# Fitting a minibinder to a strand edge and its neighboring helix

A phenylalanine projects from a helix of the target, an amino acid-binding protein from a Rhodospirillaceae bacterium. Beside that helix runs a strand whose backbone is available for pairing, and together they formed the site for a 67-residue minibinder. All structures and outcomes here are computational predictions, not experimental measurements.

Target sequence: MPVDVRIAISCADRSGLLATITGRLFDLGADLGDTTFAVIGTSAEFTSMVSLPDTISAEFTKSELSKLDKTKITNISVEPYNLRSTHVEKKHITHQIELHGADRPGLIARLAEVFAEFGANILRMDSEHIVEEYKVNYVIRFEVWIPNTRAKSCLSAADNVASSLGLICKTIAL

Starting binder: QRYVFSFSGKYAKPVRELAKKAEKRPDGLVTREEVDAVLSKSKKIRKSPDAKSFAEGFLLFLKLVNQ

Co-folded model of the target and the binder:
């Protein structure tokens, strides 16, 4: 069975990073899901939800990524994250959740933990950088399946996380 | 300032292809036409309403990382 992992890489130098990381992962046979690149000054962070072939482990993958330019890469995390199960019925979207405001480090991870706690599945995640005069707006959109019996509590917990970080959270039940 | 570029999994192979092409360029960039050509190879992407936003976001991101 393929292993789903969350890969996070911190880089001191952003140049060439996109091609290097995606190229190595592709050569390993990894299938990249939702992916984020954040550029901070001259440095960068990469995060991706990745499906590994069943012939390689998370540990082997981390070892191979560690062979990339060591002068640029400062940290690598490859942690198992089960986004699928062979016994899970196909899920549909029950809610759209949109967060708006300043970009907060670790926001996606915090929300993923909330959704996991309530048995919700993230089916799609999108984000965009909206450039306005004198303002940079960051919008993250989640499309999730939330068990009906836990939806109110799950959405309240997500809203609490957003509020604690000064973000606006909008939810739409589908 | 902090800039974020994100994409869903259907864009992963296009991103890798375009990133390799950009890396071979002196300015580290590709054209909108080149992005559209790569995206047109996928029927799934041709049907996607967010393909335009992806192309615009990817081009902006490349400019940012090559300043």
């Amino acid at each position: 069975m393929p292993v789903d992992v969350r890969i996070a890489i911190s880089c001191a130098d952003r140049s060439g990073l996109l091609a290097t990381i995606t190229g190595r992962l592709f050569d390993l046979g990894a299938d990249l899901g939702d992916t984020t690149f954040a550029v901070i000054g001259t440095s960068a962070e990469f995060t991706s939800m990745v499906s590994l072939p069943d012939t390689i482990s998370a540990e082997f993958t981390k070892s191979e990524l560690s062979k990339l330019d060591k002068t640029k890469i400062t940290n690598i995390s490859v942690e198992p994250y089960n986004l699928r199960s062979t016994h899970v019925e196909k899920k549909h979207i029950t809610h759209q959740i949109e967060l708006h405001g300043a970009d907060r480090p670790g926001l996606i991870a915090r929300l993923a933990e909330v959704f996991a706690e309530f048995g919700a599945n993230i089916l799609r995640m999108d984000s965009e950088h909206i450039v306005e005069e004198y303002k940079v707006n960051y919008v993250i959109r989640f499309e999730v399946w939330i068990p009906n019996t836990r939806a109110k509590s799950c959405l309240s917990a997500a809203d609490n996380v957003a509020s604690s970080l000064g973000l606006i959270c909008k939810t739409i039940a589908l | 300032q902090r800039y974020v570029f994100s994409f869903s999994g259907k864009y992963a192979k296009p991103v890798r292809e375009l990133a390799k092409k950009a890396e071979k360029r002196p300015d580290g960039l590709v054209t909108r036409e080149e992005v559209d050509a790569v995206l047109s190879k996928s029927k799934k992407i041709r049907k996607s309403p967010d393909a335009k936003s992806f192309a615009e976001g990817f081009l902006l991101f490349l400019k940012l990382v090559n300043q």

At the outset, binder Tyr3, Phe5 and Phe7 made backbone hydrogen bonds to target Val39, Phe37 and Thr35. The binder's first helix lay against target Leu18, Ala19, Thr22, Gly23 and Phe26, while its fourth helix reached target Arg14, Leu18, Phe37 and Val39. Each design was built on the best one so far, called the reference, and compared with it.

## Asp50Gln

Asp50Gln ranked about level with the reference. In its binder loop, Asp50 had no consistent partner, whereas the longer, neutral glutamine reached target Ile172. The binder shifted and its Glu23 met target Ala19, but these additions brought no evident benefit, and the swap was left behind.

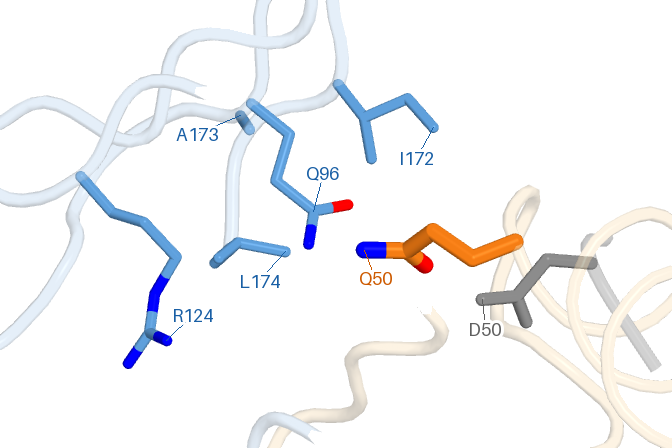
Asp50Gln near target Ile172, Ala173 and Leu174, with the old side chain gray, the new one orange and target residues blue. Only one of the repeated predictions is pictured each time, with dashes for its possible hydrogen bonds; the text follows the consensus of the predictions, so the two can differ.

## Phe7Leu + Asp50Ser

With Phe7Leu + Asp50Ser, the design was predicted to bind much more weakly, and it could not be placed reliably on the target. Binder Phe7 had both paired with and rested against target Thr35, while Asp50 had no regular contact. Losing the aromatic ring at the end of the strand is the likelier cause, although the swaps were not separated.

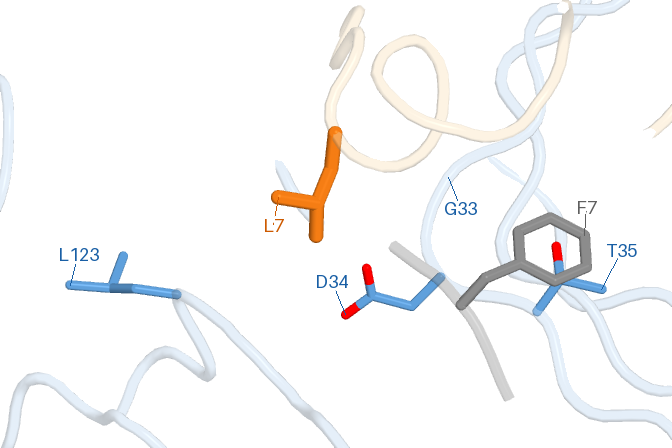
Phe7Leu beside target Gly33, Asp34 and Thr35.

## Ser8Pro

Ser8Pro was predicted to boost binding greatly and became the reference. Like serine, proline only grazed target Gly33 and Asp34 from the loop after the binder's strand. The pose changed, however: binder Gly9 paired with the backbone of target Gly33, Arg2 formed a salt bridge with target Glu45, and the Val65 backbone hydrogen-bonded to target Arg14. Binder Arg16 lost its salt bridge to target Asp27. I would infer that the swap favored a loop shape that seated the whole binder better.

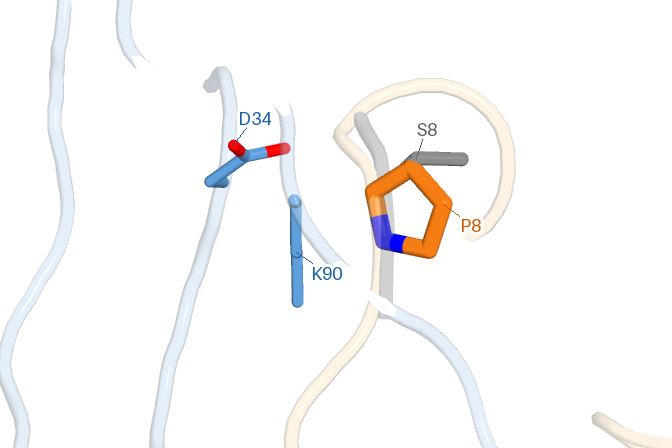
Ser8Pro with target Asp34 and Lys90.

## Glu56Asp + Val65Ile

The pair Glu56Asp + Val65Ile ranked better, and both swaps were carried forward. In the binder's fourth helix, neither acid at position 56 held a lasting target contact. Ile65 kept valine's backbone hydrogen bond to target Arg14 and its contact with target Val39, and also leaned on Arg14. Its extra carbon plausibly filled that space better, though the pose moved and Asp56 may share the credit.

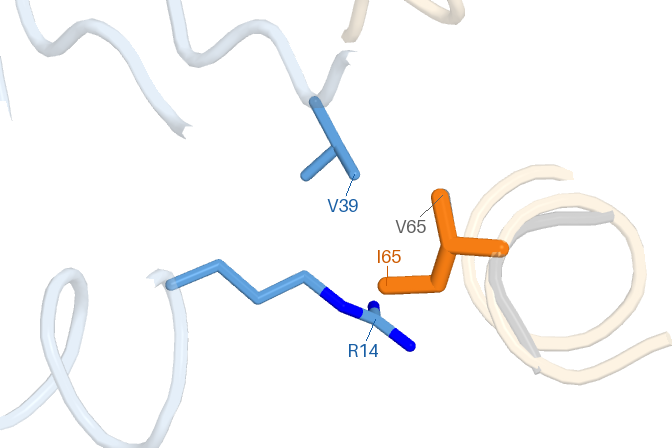
Val65Ile next to target Arg14 and Val39.

## Ser6Tyr + Leu60Ile

Ser6Tyr + Leu60Ile was computed to be unfavorable. On the binder's strand, Ser6 had hydrogen-bonded to target Thr36; tyrosine instead bonded to and lay against target Asp34. Position 60 had no persistent contact either way. The shifted binder found contacts with target Gly41, Phe37 and Leu18, but lost the salt bridge to target Glu45 and the hydrogen bonds from its Gly9 and Ile65. The bulky ring may have displaced it, although the helix swap could also have contributed.

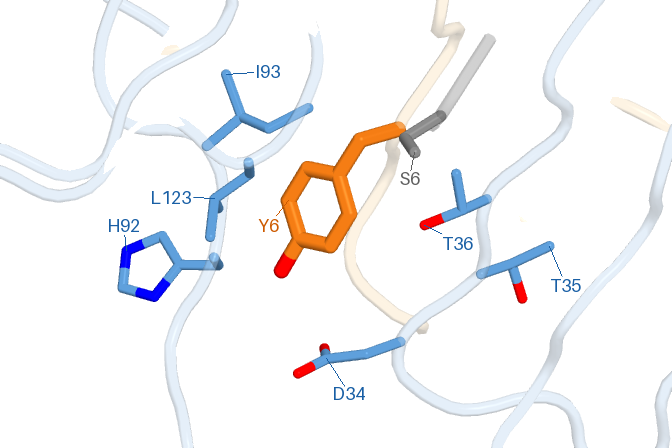
Ser6Tyr alongside target Asp34, Thr35 and Thr36.

## Val15Trp + Ile65Tyr

Val15Trp + Ile65Tyr ranked far worse and yielded no trustworthy pose. Binder Val15 had sat against target Leu18, and Ile65 against target Arg14 and Val39. Both compact side chains became large aromatics, so crowding at either place is a reasonable guess.

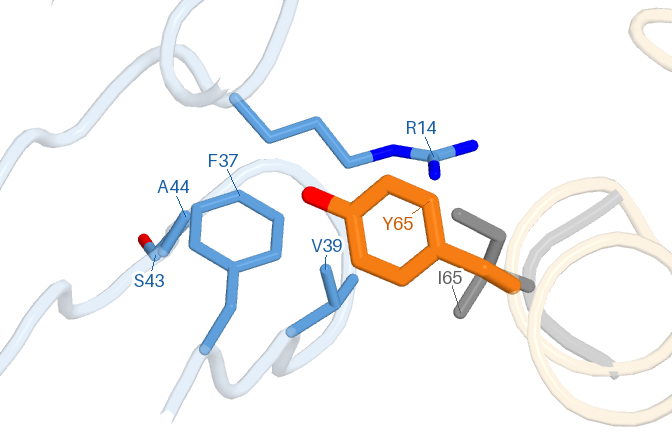
Ile65Tyr among target Arg14, Phe37 and Val39.

## Pro8Glu + Ile65Glu

A large drop in binding was predicted for Pro8Glu + Ile65Glu, with no dependable placement of the binder. Binder Pro8 had lain near target Asp34, which could repel a glutamate. At binder position 65, an acid might seem suited to target Arg14, but it replaced the hydrocarbon that had covered Arg14 and Val39. Either change could account for the result.

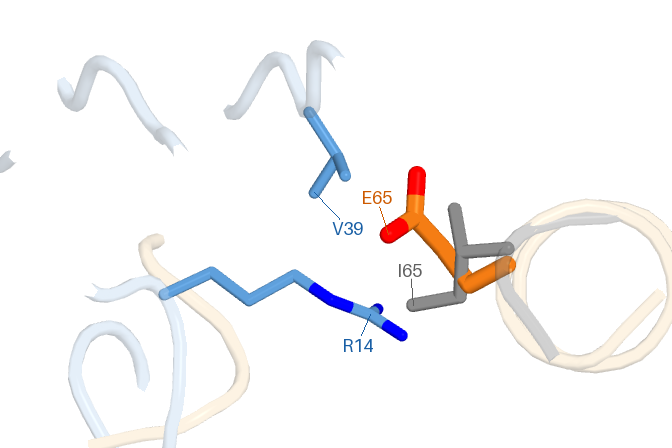
Ile65Glu near target Arg14 and Val39.

## Asp56Ala + Leu60Ala

Asp56Ala + Leu60Ala was computed to be strongly unfavorable, leaving the binding arrangement uncertain. Neither binder residue had touched the target consistently, so lost contacts do not explain this. Trimming them may have disturbed the fourth helix or its support of the fold.

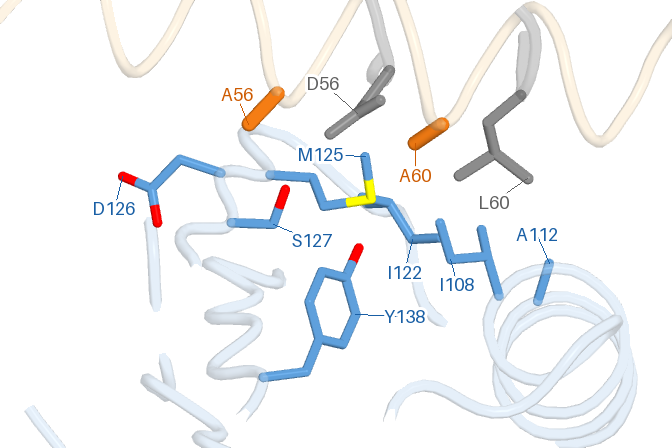
Asp56Ala + Leu60Ala with target Ile108, Met125, Asp126 and Ser127.

## Tyr3Phe + Val4Ile

Though chemically conservative, Tyr3Phe + Val4Ile ranked much worse. Binder Phe3 preserved the backbone pairing with target Val39, and Ile4 made fuller contact with target Ala38 than valine had. The pose shifted, but the contacts offer no clear reason for so large a penalty.

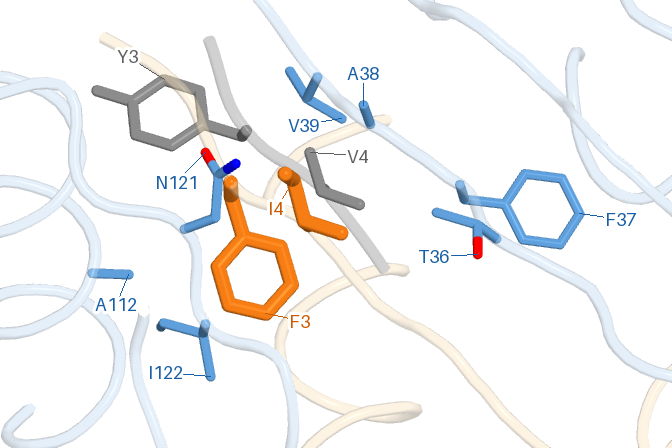
Tyr3Phe + Val4Ile along target Phe37, Ala38 and Val39.

## Ala12Leu

Ala12Leu was predicted to diminish binding sharply, and no convincing pose emerged. From the binder's first helix, the methyl group of Ala12 had nestled against target Phe26 and Leu32. Leucine suits such neighbors chemically, so the likely problem was lack of room.

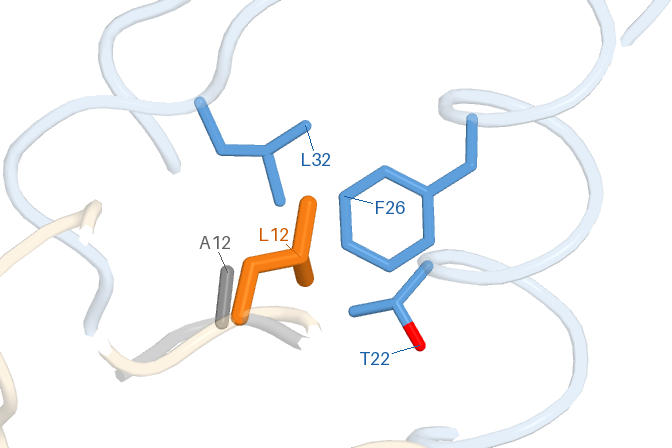
Ala12Leu facing target Thr22, Phe26 and Leu32.

## Arg2Tyr

The Arg2Tyr design was predicted to bind far more weakly. Near the start of the binder's strand, arginine had rested on target Ile40 while forming a salt bridge with target Glu45. Tyrosine kept only the Ile40 contact. The binder moved, and its Gly9 lost the bond to target Gly33, suggesting that the charged side chain had helped position the entire strand.

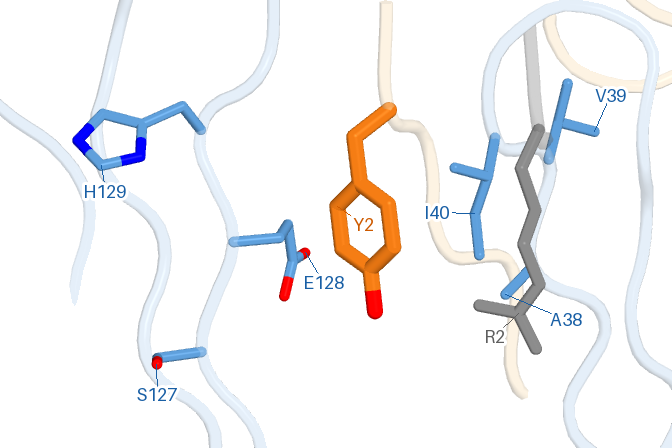
Arg2Tyr near target Ile40, Glu128 and His129.

## Arg16His

Arg16His was computed to be favorable and became the reference. In the binder's first helix, arginine had lain across target Thr22, Gly23 and Phe26. Histidine still contacted Thr22 and Phe26, and added hydrogen bonds to Thr22 and to the backbone of target Ala19 and Gly23. A compact ring with polar nitrogens apparently suited this helix face better than a long, flexible chain. As the pose adjusted, binder Asn66 also hydrogen-bonded to target Arg14.

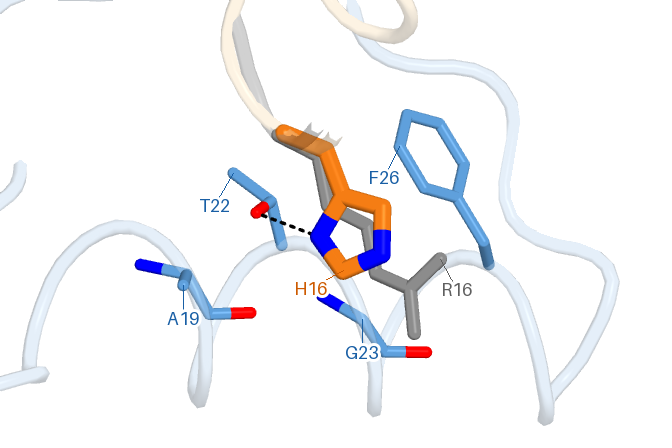
Arg16His against target Ala19, Thr22, Gly23 and Phe26.

## Ala19Leu + Leu60Lys

Ala19Leu + Leu60Lys ranked worse. Binder Leu19 touched target Leu18 and Ala19, just as alanine had. Leu60 had merely brushed target Val131, whereas Lys60 formed a salt bridge with target Asp126 but approached the like charge of target Arg141. In the altered pose, binder Gln1 and Arg2 found new partners, while the Arg2 bridge to target Glu45, the Val15 contact with target Leu18 and the Ile65 bond to target Arg14 disappeared. Added bulk, charge repulsion or both may have outweighed the gains.

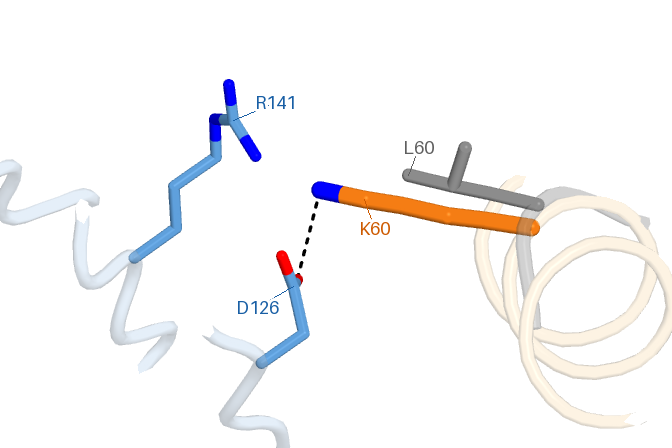
Leu60Lys with target Asp126 and Arg141.

## Phe61Ala

Weaker binding was predicted for Phe61Ala. Alanine still reached target Phe37 from the binder's fourth helix, but offered much less surface than the ring. The binder rearranged: its Val4 left target Ala38 and paired with target Met125, while Arg2 lost target Ile40 and Glu45. The phenylalanine probably helped hold the original arrangement.

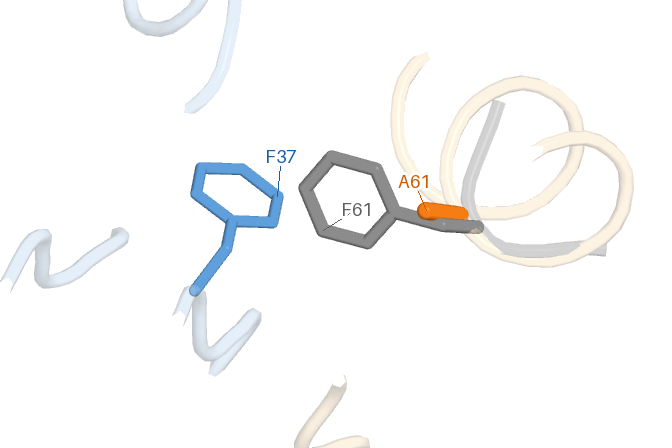
Phe61Ala opposite target Phe37.

## Pro8Val

Pro8Val left predicted binding essentially unchanged, and proline was retained. Valine likewise only skimmed target Gly33 and Asp34. The hydrogen bonds from binder Gly9 to target Gly33 and from binder Asn66 to target Arg14 vanished, so neither appeared indispensable. Proline and valine both restrict the backbone more than serine does, which may be what this loop needed.

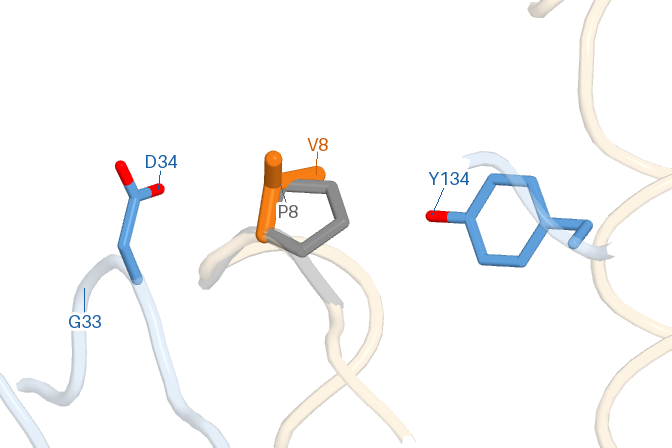
Pro8Val beside target Gly33 and Asp34.

## His16Lys + Leu60Ala

His16Lys + Leu60Ala was computed to be highly unfavorable. Binder Lys16 lay across target Thr22, Gly23 and Phe26, much as arginine had, without histidine's hydrogen bonds. Binder Asn66 also released target Arg14. This fits a preference for histidine, but Leu60Ala may have contributed, even though both leucine and alanine scarcely reached target Val131.

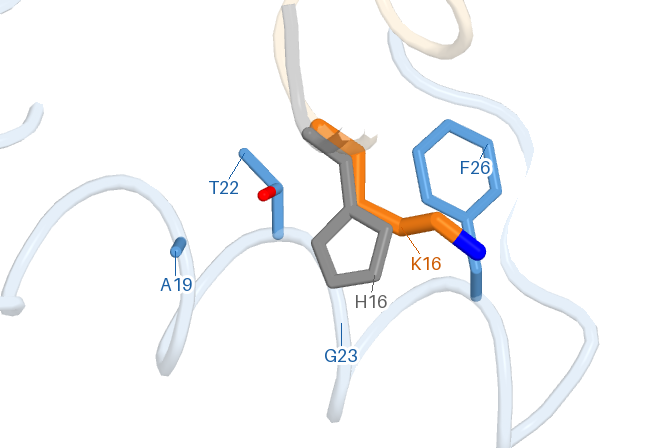
His16Lys across target Ala19, Thr22, Gly23 and Phe26.

## Ile65Arg

Ile65Arg was predicted to diminish binding. The binder's new arginine formed a salt bridge with target Asp13, hydrogen-bonded to the backbone of target Arg14 and touched target Phe37, but gave up isoleucine's packing against Arg14 and Val39. The shifted binder gained contacts with target Gly41 and Gly16, while its Arg2 lost target Glu45 and its Asn66 lost target Arg14. The new polar bonds seemingly could not replace a close nonpolar fit.

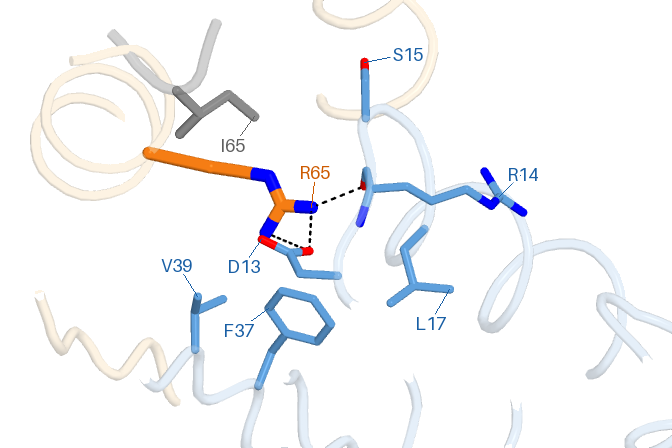
Ile65Arg among target Asp13, Arg14, Phe37 and Val39.

## What this target wants from a binder

The best design carried Ser8Pro + Arg16His + Glu56Asp + Val65Ile. It ranked far better than the start, and its interface was predicted with confidence.

Final binder: QRYVFSFPGKYAKPVHELAKKAEKRPDGLVTREEVDAVLSKSKKIRKSPDAKSFADGFLLFLKLINQ

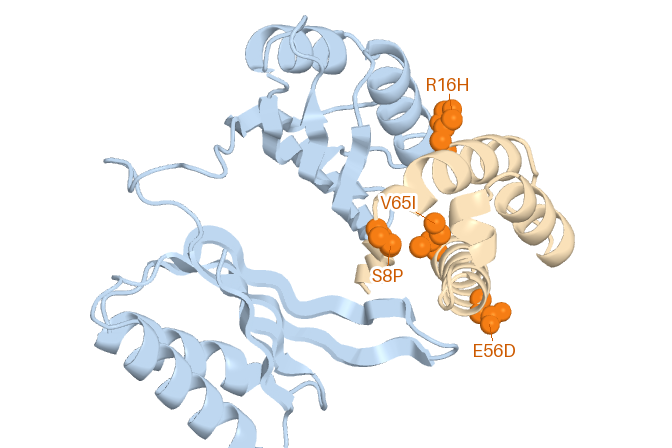
The final complex, with the target pale blue, the binder pale orange and side chains that differ from the start as orange spheres.

The predictions favor a binder strand paired through positions 3, 5 and 7 with target Val39, Phe37 and Thr35. They support arginine at binder position 2, facing target Ile40 and Glu45, and proline or valine in the loop at position 8. Binder Tyr3, Val4, Ser6 and Phe7 seem best preserved, though each was changed only alongside another swap.

Against the target helix, the models favor alanine at binder position 12, beside target Phe26 and Leu32, and histidine at 16, where it can both pack and hydrogen-bond. Small nonpolar residues at binder positions 15 and 19 remain the safer choice. In the binder's fourth helix, Phe61 suits target Phe37, and a branched aliphatic residue at 65 suits target Arg14 and Val39.

The predictions argue against adding bulk where the helices meet, putting a charge at binder position 65, or trading established packing for a new salt bridge. They also counsel care with binder Leu60: it hardly touched the target, yet every design that replaced it, always with a second swap, ranked worse.